Designing a minibinder against tyrosine-protein kinase srk2

The target, tyrosine-protein kinase srk2: MFLYAVCTNEEPIYIVTELMKHGSLLEYLKGEGKYLKLPELIDMGAQVAAGMAYLERMNYIHRDLAARNILVGEDNVCKVADFGLARLIEDDEYNPHQGAKFPIKWTAPEAALYNKFTIKSDVWSFGILLVELVTHGRVPYPGMTNAEVLAQAERGYRMPKPMDTPDALYGIMLECWKKNEYDRPTFEYLQSLLEDYFVSTEPNYKKLDP

The starting binder: SAELRRILKFRKYIKRFGQRPPSMFSIKELEFFLGKRERILAWLQAQPDTPLVREVKAMARKSIREIRAELREKRR

Predicted structure:
């Protein structure tokens, strides 16, 4: 560990200059983290939501939230990376119409089609990141092209529940993928919900094996 | 101690929410935040009566009142 957390309460993810020992979340899920179980995966999701809740409070937009942009350190500590670039904001227009530059499978339809990037389009991407977590880094929408994904998502298609995923967690994913971006939850809510997942959402998880 | 850490975590959690106007949240989200604060308050009432516990109880009660007021406005 080359760098440790900043002391201030206002910046839980302000520094990302040193290599986190496990690299990206995507690589970790496929490798050393391939045997992580649901409690660890949900905790990592809660940490990502916490980082995004900070950006939400600061009125920042990430624009490229995905497991490849999350760094993993000791004890499964997760930090959101590249959030500063999301702010490309001294110029409010980034060139959005070059579709090959978009990670379409992670991008909310209104952002991909109309350049409407908001914190709510980041919530959509967070839902996709939850799929990455529970599938240990599978590419979302298996077997579909980017063009097919965009067209189908506009028609209301959503990925089916991944294997071994609780209905309640899939429900959270579906909330992140509401067509109307204003119907999607806040990251403050997502952080709180995931932090309390086994108390408020799945209170009988460990008691399913009495 | 684990209880002290939990009390401090609750204080930070409640204080963070107060940095934003409750009007920014949906009814569903406000109902969730309210329920969590009610559970926090119930847990705190079972703890020894220390100055820190009293402080966090007061913060929770104030936050509950604010959330309930906003829920009444949104349900009008």
């Amino acid at each position: 560990m080359f760098l440790y957390a900043v002391c201030t309460n206002e910046e839980p993810i302000y520094i990302v200059t040193e290599l986190m020992k496990h690299g990206s979340l995507l690589e970790y899920l496929k490798g050393e983290g391939k045997y992580l179980k649901l409690p660890e995966l949900i905790d990592m999701g809660a940490q990502v939501a916490a980082g995004m809740a900070y950006l939400e409070r600061m009125n920042y937009i990430h624009r490229d939230l995905a497991a490849r942009n999350i760094l993993v350190g000791e004890d499964n500590v997760c930090k959101v990376a590249d959030f500063g670039l999301a702010r490309l904001i001294e110029d409010d227009e980034y060139n959005p119409h070059q579709g090959a530059k978009f990670p379409i499978k992670w991008t909310a339809p209104e952002a991909a089609l109309y350049n409407k990037f908001t914190i709510k389009s980041d919530v959509w991407s967070f839902g996709i990141l939850l799929v990455e977590l529970v599938t240990h880094g599978r590419v979302p929408y298996p077997g579909m092209t980017n063009a097919e994904v965009l067209a189908q998502a506009e028609r209301g298609y959503r990925m089916p529940k991944p294997m071994d995923t609780p209905d309640a967690l899939y429900g959270i994913m579906l909330e992140c993928w509401k067509k109307n971006e204003y119907d999607r939850p806040t990251f403050e809510y997502l952080q709180s919900l995931l932090e309390d997942y086994f108390v408020s959402t799945e209170p009988n998880y460990k008691k399913l094996d009495p | 101690s684990a209880e002290l850490r939990r009390i401090l975590k609750f204080r930070k959690y409640i204080k963070r929410f107060g940095q934003r106007p409750p009007s920014m949240f949906s009814i569903k989200e406000l109902e969730f935040f309210l329920g969590k604060r009610e559970r926090i308050l119930a847990w705190l009432q079972a703890q020894p009566d220390t100055p820190l516990v009293r402080e966090v109880k007061a913060m929770a009660r104030k936050s509950i009142r604010e959330i309930r007021a906003e829920l009444r406005e949104k349900r009008r």

All structures and binding effects described here are computed, and none has been measured.

Assume Glu29 to Arg and Phe32 to Val are introduced into the starting binder, our first template. Both sit in its second helix, where Glu29 hydrogen-bonds to the target's Thr186 and rests against Tyr189, and Phe32 lies on Tyr189, Ser192 and Leu193. Is binding predicted to drop? Yes, sharply, and the variant cannot be placed reliably. Reversing a charge and removing an aromatic ring could each be responsible. The template stays.

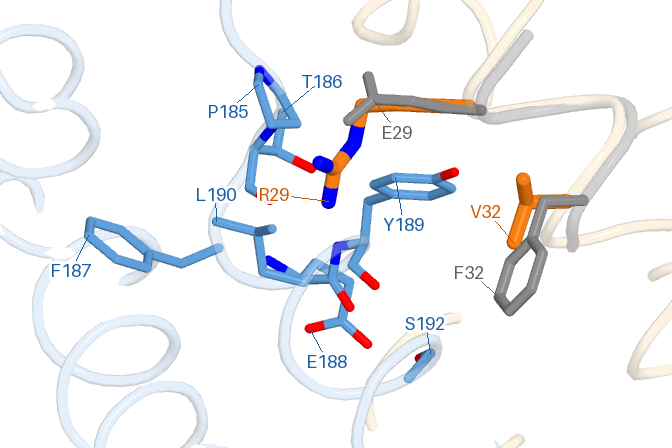
Glu29 to Arg and Phe32 to Val, overlaid on the template's pose near Thr186 and Tyr189, with old side chains gray, new ones orange and target residues blue. Dashes in these pictures mark polar contacts in a single prediction; the text goes by what most predictions agree on, which may be fewer bonds.

What's the likely effect of Glu29 to Phe with Phe32 to Leu, at those same contacts around the target's Thr186 and Tyr189? Likely a large loss in binding, again without a dependable pose. Hydrophobicity alone seems insufficient here: phenylalanine cannot make glutamate's side-chain hydrogen bonds, and leucine lacks a flat ring.

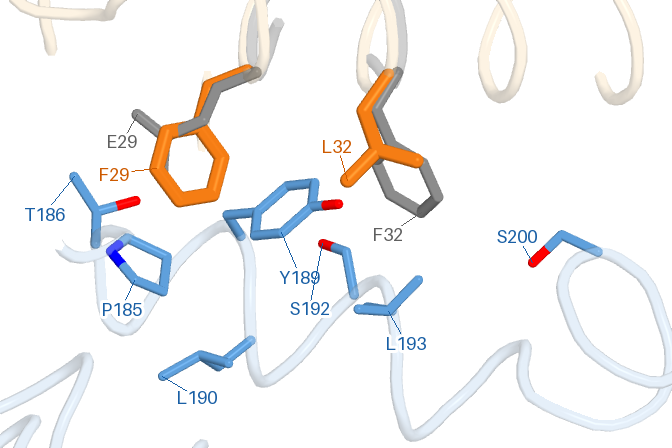
Glu29 to Phe and Phe32 to Leu, overlaid on the template's pose near Thr186, Tyr189 and Leu193.

What impact does Arg20 to Tyr have, given that this binder loop residue rests against the target's Arg57? Predicted binding strength increases. Tyr20 lies against the target's Glu56, Arg57 and Glu188, and hydrogen-bonds to Glu188 and the backbone of Ala53, although the binder's Lys36 loses its packing on Asp196. A neutral ring with a hydroxyl probably suits this mixed-charge patch better than a positive charge beside Arg57. This variant becomes the template.

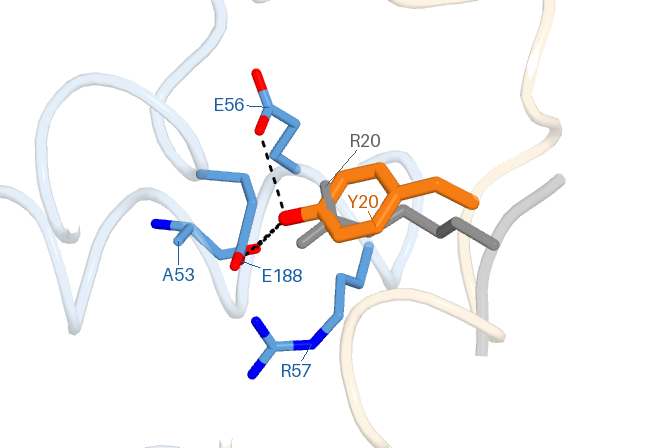
Arg20 to Tyr, with the target's Ala53, Glu56, Arg57 and Glu188.

Suppose Tyr20 to Lys follows, replacing the ring that spans the target's Ala53, Glu56, Arg57 and Glu188. Is binding predicted to weaken? Yes, it is. Lys20 forms a salt bridge with Glu56 and still touches Arg57, but lets go of Ala53 and Glu188. That bridge, even with a new hydrogen bond from the binder's Arg16 to Ser192, apparently cannot replace the tyrosine, which is retained.

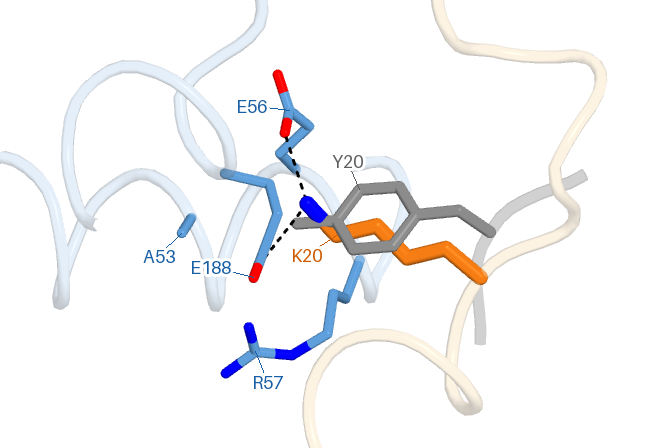
Tyr20 to Lys, with the target's Ala53, Glu56, Arg57 and Glu188.

What would Arg16 to Lys with Glu29 to Leu likely do? Arg16, in the binder's first helix, sits near the target's Arg57, salt-bridges to Glu188 and hydrogen-bonds to Gln191; Glu29 touches Pro185, Thr186 and Tyr189. Expect a large loss in binding, with no trustworthy pose. Lysine keeps the charge with fewer hydrogen-bond donors, and leucine has no polar tip for Thr186, so either may be costly.

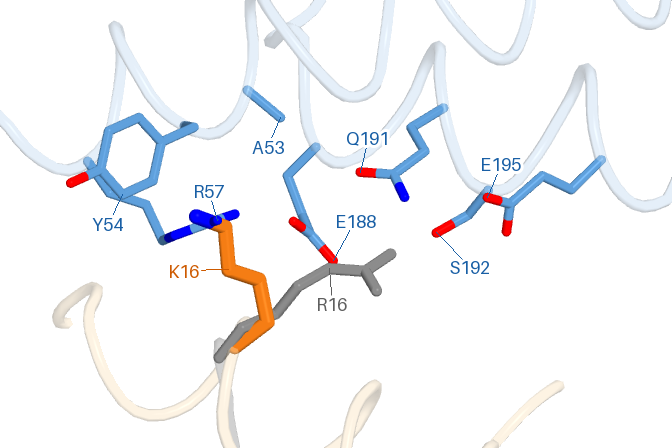
Arg16 to Lys, overlaid on the template's pose near Arg57, Glu188 and Gln191.

How do Gln19 to Lys and Glu29 to Met affect binding strength? Gln19, in the binder's first helix, touches and hydrogen-bonds to the target's Arg57, while Glu29 holds Thr186. Predicted strength falls steeply, and the binder's position becomes uncertain. Lysine could repel Arg57, and methionine offers glutamate's length without its carboxylate. Neither mutation is kept.

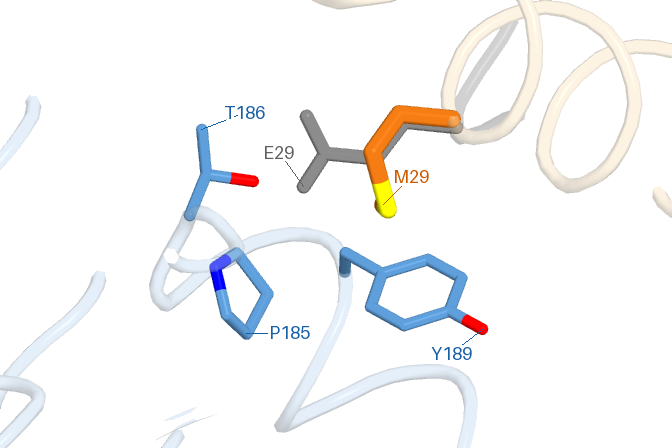
Glu29 to Met, overlaid on the template's pose near Pro185, Thr186 and Tyr189.

Assume Lys36 to Asp is introduced in the binder's second helix, where the lysine forms a salt bridge with the target's Asp196. Is binding predicted to drop? Yes, by a wide margin. Asp36 puts one negative charge next to another, so attraction presumably turns into repulsion. As the only mutation in this round, it makes a clear case for keeping Lys36.

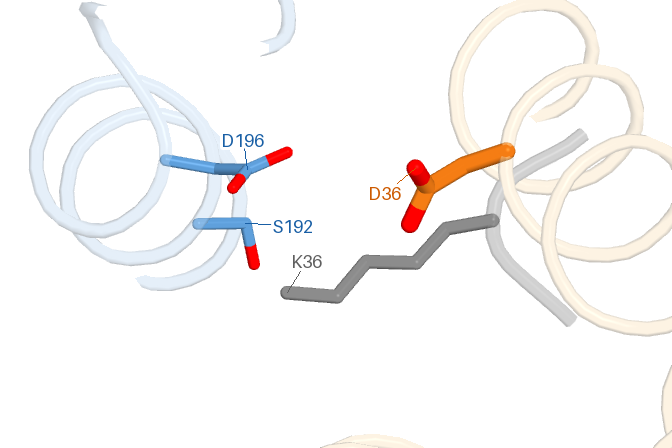
Lys36 to Asp, with the target's Ser192 and Asp196.

What's the likely effect of Met24 to Glu, at a binder loop position that leans on the target's Glu56? Likely no real change in binding. Glu24 leaves Glu56 and only grazes Thr186. Elsewhere, the binder's Lys36 regains its packing on Asp196, and Tyr20 loses its hydrogen bond to Glu188. The methionine's contact seems dispensable, but the template stays as it is.

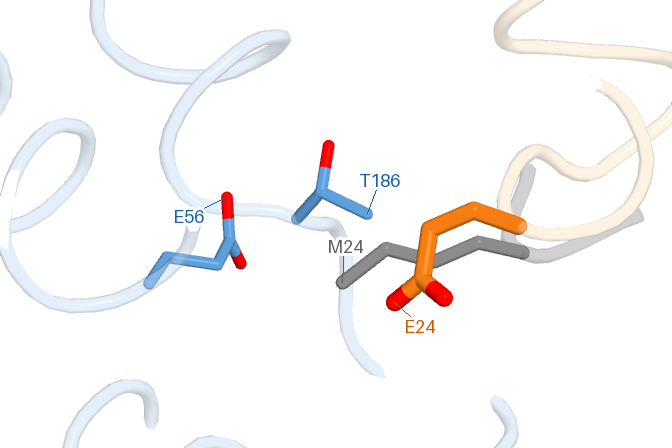
Met24 to Glu, with the target's Glu56 and Thr186.

What is the impact of Phe25 to His with Phe32 to Arg? The binder's loop residue Phe25 lies on the target's Thr186 and Glu188, and Phe32 covers Tyr189, Ser192 and Leu193. Predicted binding strength decreases greatly. His25 keeps its neighbors and adds a hydrogen bond to Thr186, while Arg32 leaves Ser192, stays on Tyr189 and Leu193, and salt-bridges to Asp196. The new polar contacts may not repay the lost hydrophobic burial, and both phenylalanines remain.

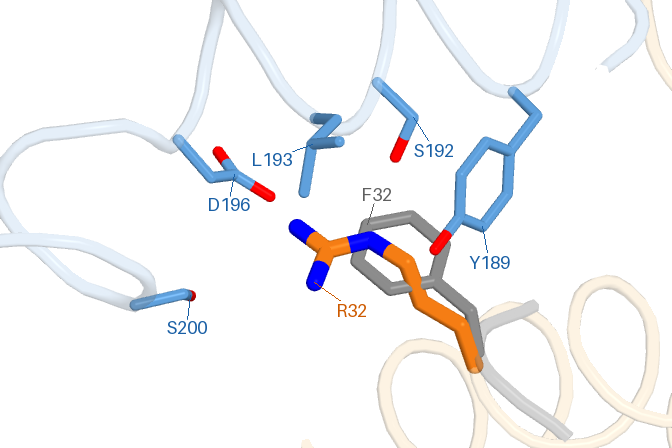
Phe32 to Arg, with the target's Tyr189, Ser192, Leu193 and Asp196.

Suppose Glu29 to Pro and Phe32 to Ser are made in the binder's second helix, where they meet the target's Thr186 and Tyr189. Is binding predicted to suffer? Yes, severely, and no convincing arrangement emerges. Proline tends to disrupt helices, and serine is probably too small to cover Tyr189 and Leu193.

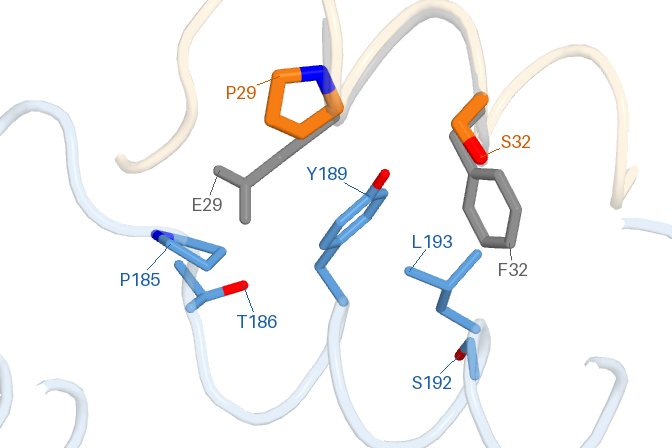
Glu29 to Pro and Phe32 to Ser, overlaid on the template's pose near Thr186, Tyr189 and Leu193.

What's the likely result of Gln19 to Arg with Met24 to Asp, when the old residues touch the target's Arg57 and Glu56, respectively? Likely a loss in binding. Arg19 still touches Arg57, but trades a hydrogen bond for a like charge, and Asp24 merely brushes Thr186. The binder's Tyr20 loses its bond to Glu188, while Arg16 gains one to Ser192. Since glutamate was tolerated at position 24, Arg19 is the likelier cause, though it is not tested alone. The template is unchanged.

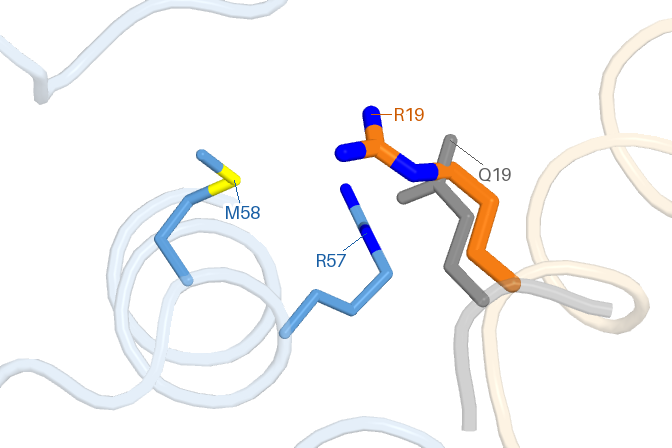
Gln19 to Arg, with the target's Arg57 and Met58.

How does binding respond to Phe25 to Tyr with Phe32 to Met? The binder's first ring sits on the target's Thr186 and Glu188, and the second on Tyr189, Ser192 and Leu193. Predicted strength drops heavily, leaving no credible pose. Both substitutions look mild, but an added hydroxyl might crowd one site, or a flexible chain might fit the other poorly.

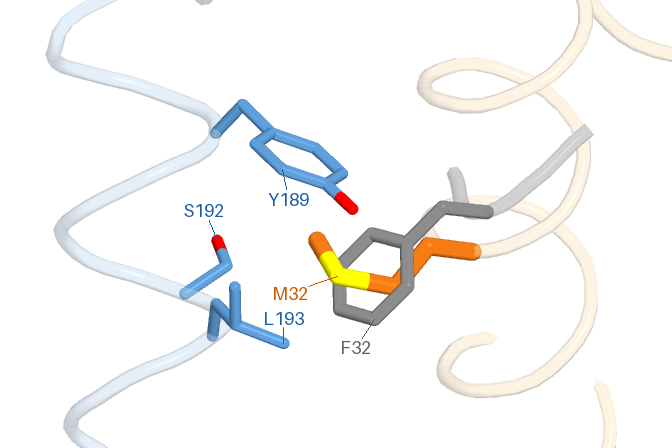
Phe32 to Met, with the target's Tyr189, Ser192 and Leu193.

Assume Gln19 to Asn and Phe25 to His are introduced, altering the binder's contacts with the target's Arg57 and with Thr186 and Glu188. Is binding predicted to drop? Yes, and the binder shifts. The shorter Asn19 scarcely reaches Arg57, while His25 keeps its packing and hydrogen-bonds to Thr186. The binder's Phe10 now touches Pro210, Arg16 leans on Gln191 but moves its hydrogen bond to Ser192, and Tyr20 loses its bond to Glu188. A looser hold on Arg57 may contribute. This loss is milder than when His25 accompanied Arg32, hinting that replacing Phe32 was costly. Neither mutation carries forward.

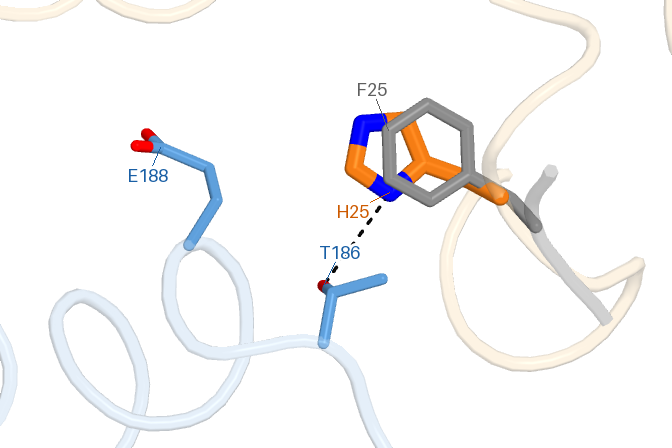
Phe25 to His, with the target's Thr186 and Glu188.

What's the likely effect of Ser26 to Leu in the binder's loop with Ser63 to Thr in its third helix, when neither serine steadily touches the target? Likely a gain in binding. Leu26 reaches the target's Asp183, while Thr63 stays out of contact and the binder's Arg16 loses its hydrogen bond to Gln191. Leucine plausibly extends the interface, but a contribution from Thr63 cannot be excluded. Both mutations enter the template.

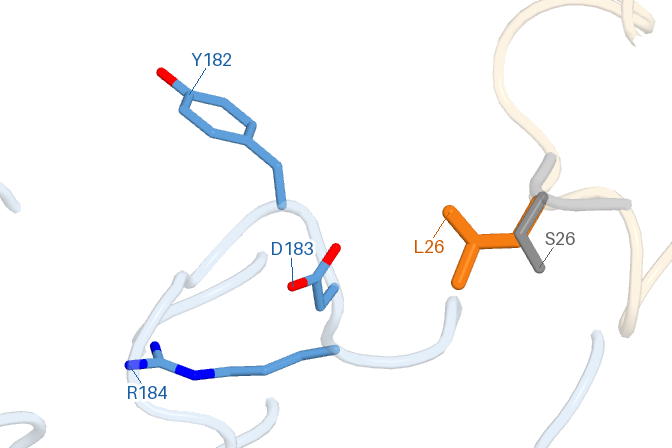
Ser26 to Leu, with the target's Tyr182, Asp183 and Arg184.

What impact do Tyr13 to Gln and Glu29 to Arg have? Tyr13, in the binder's first helix, only skims the target's Glu188 and Ser192, whereas Glu29 is hydrogen-bonded to Thr186. Predicted binding strength decreases sharply, and the pose is unresolved. Given how little Tyr13 touches, suspicion falls on Arg29, though tyrosine could matter to the binder's own fold.

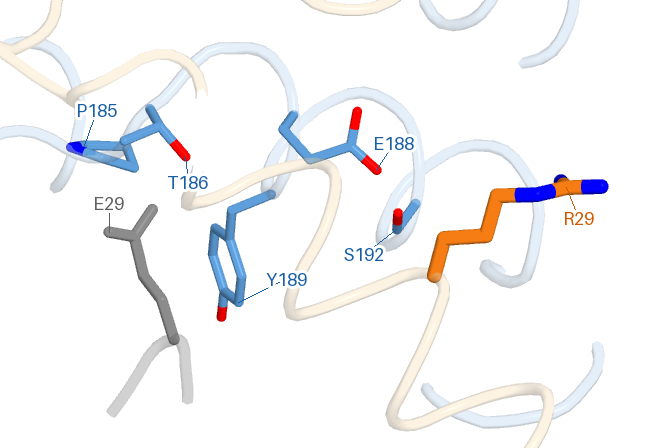
Glu29 to Arg, overlaid on the template's pose near Pro185, Thr186 and Tyr189.

Suppose Glu29 to Asp and Phe33 to Trp are made in the binder's second helix, where Glu29 bonds to the target's Thr186 and Phe33 lies against Glu188 and Tyr189. Is binding predicted to fall? Yes, a long way, with no reliable placement. Aspartate keeps the charge but may not reach Thr186, and tryptophan may be too bulky. The template stands.

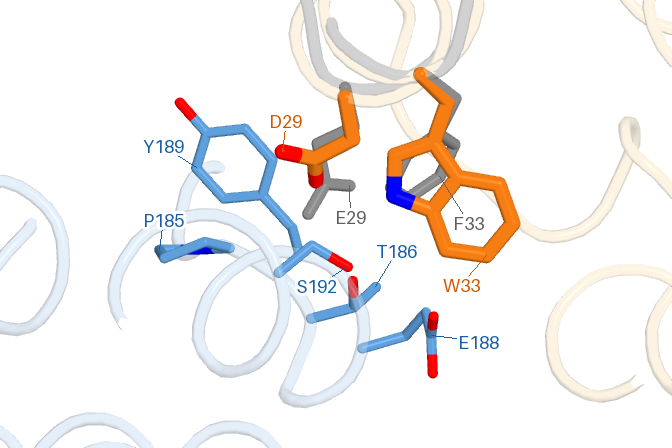
Glu29 to Asp and Phe33 to Trp, overlaid on the template's pose near Thr186, Glu188 and Tyr189.

The best design carries Arg20 to Tyr, Ser26 to Leu and Ser63 to Thr. It is predicted to bind far better than the starting binder, with a confidently modelled interface.

Its sequence: SAELRRILKFRKYIKRFGQYPPSMFLIKELEFFLGKRERILAWLQAQPDTPLVREVKAMARKTIREIRAELREKRR

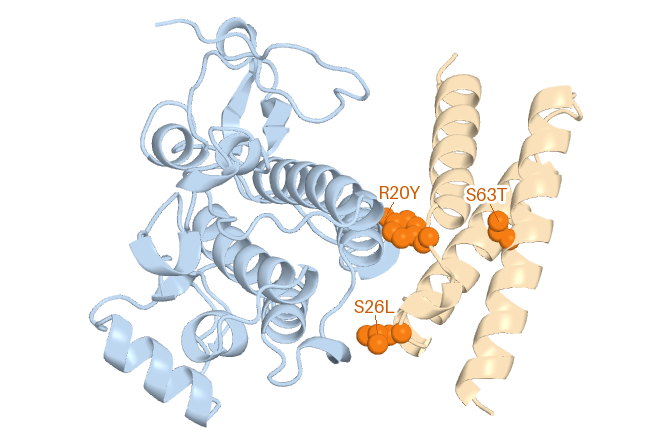
The final complex, with the target pale blue, the binder pale orange and side chains that differ from the start as orange spheres.

The predictions favor a binder with Glu29 hydrogen-bonded to the target's Thr186, surrounded by Phe25 on Thr186 and Glu188, Phe32 on Tyr189, Ser192 and Leu193, and Phe33 on Glu188 and Tyr189. Every variant replacing Glu29 or Phe32 is predicted to bind far worse, although each carries a second mutation. Around this core, they favor positive side chains facing the target's acids: Lys36 at Asp196, Arg16 at Glu188 and, though never varied, Lys28 at Glu175.

Beside the target's Arg57, the predictions favor neutral hydrogen-bonding residues, namely the binder's Gln19 and Tyr20, whose ring and hydroxyl engage Arg57 and Glu188 in the final model. Leu26 appears to add useful packing on Asp183, and position 24 tolerates glutamate. They argue against positive charges at binder positions 19 and 20, a negative charge at 36, and giving up the core glutamate or phenylalanines, even for similar side chains.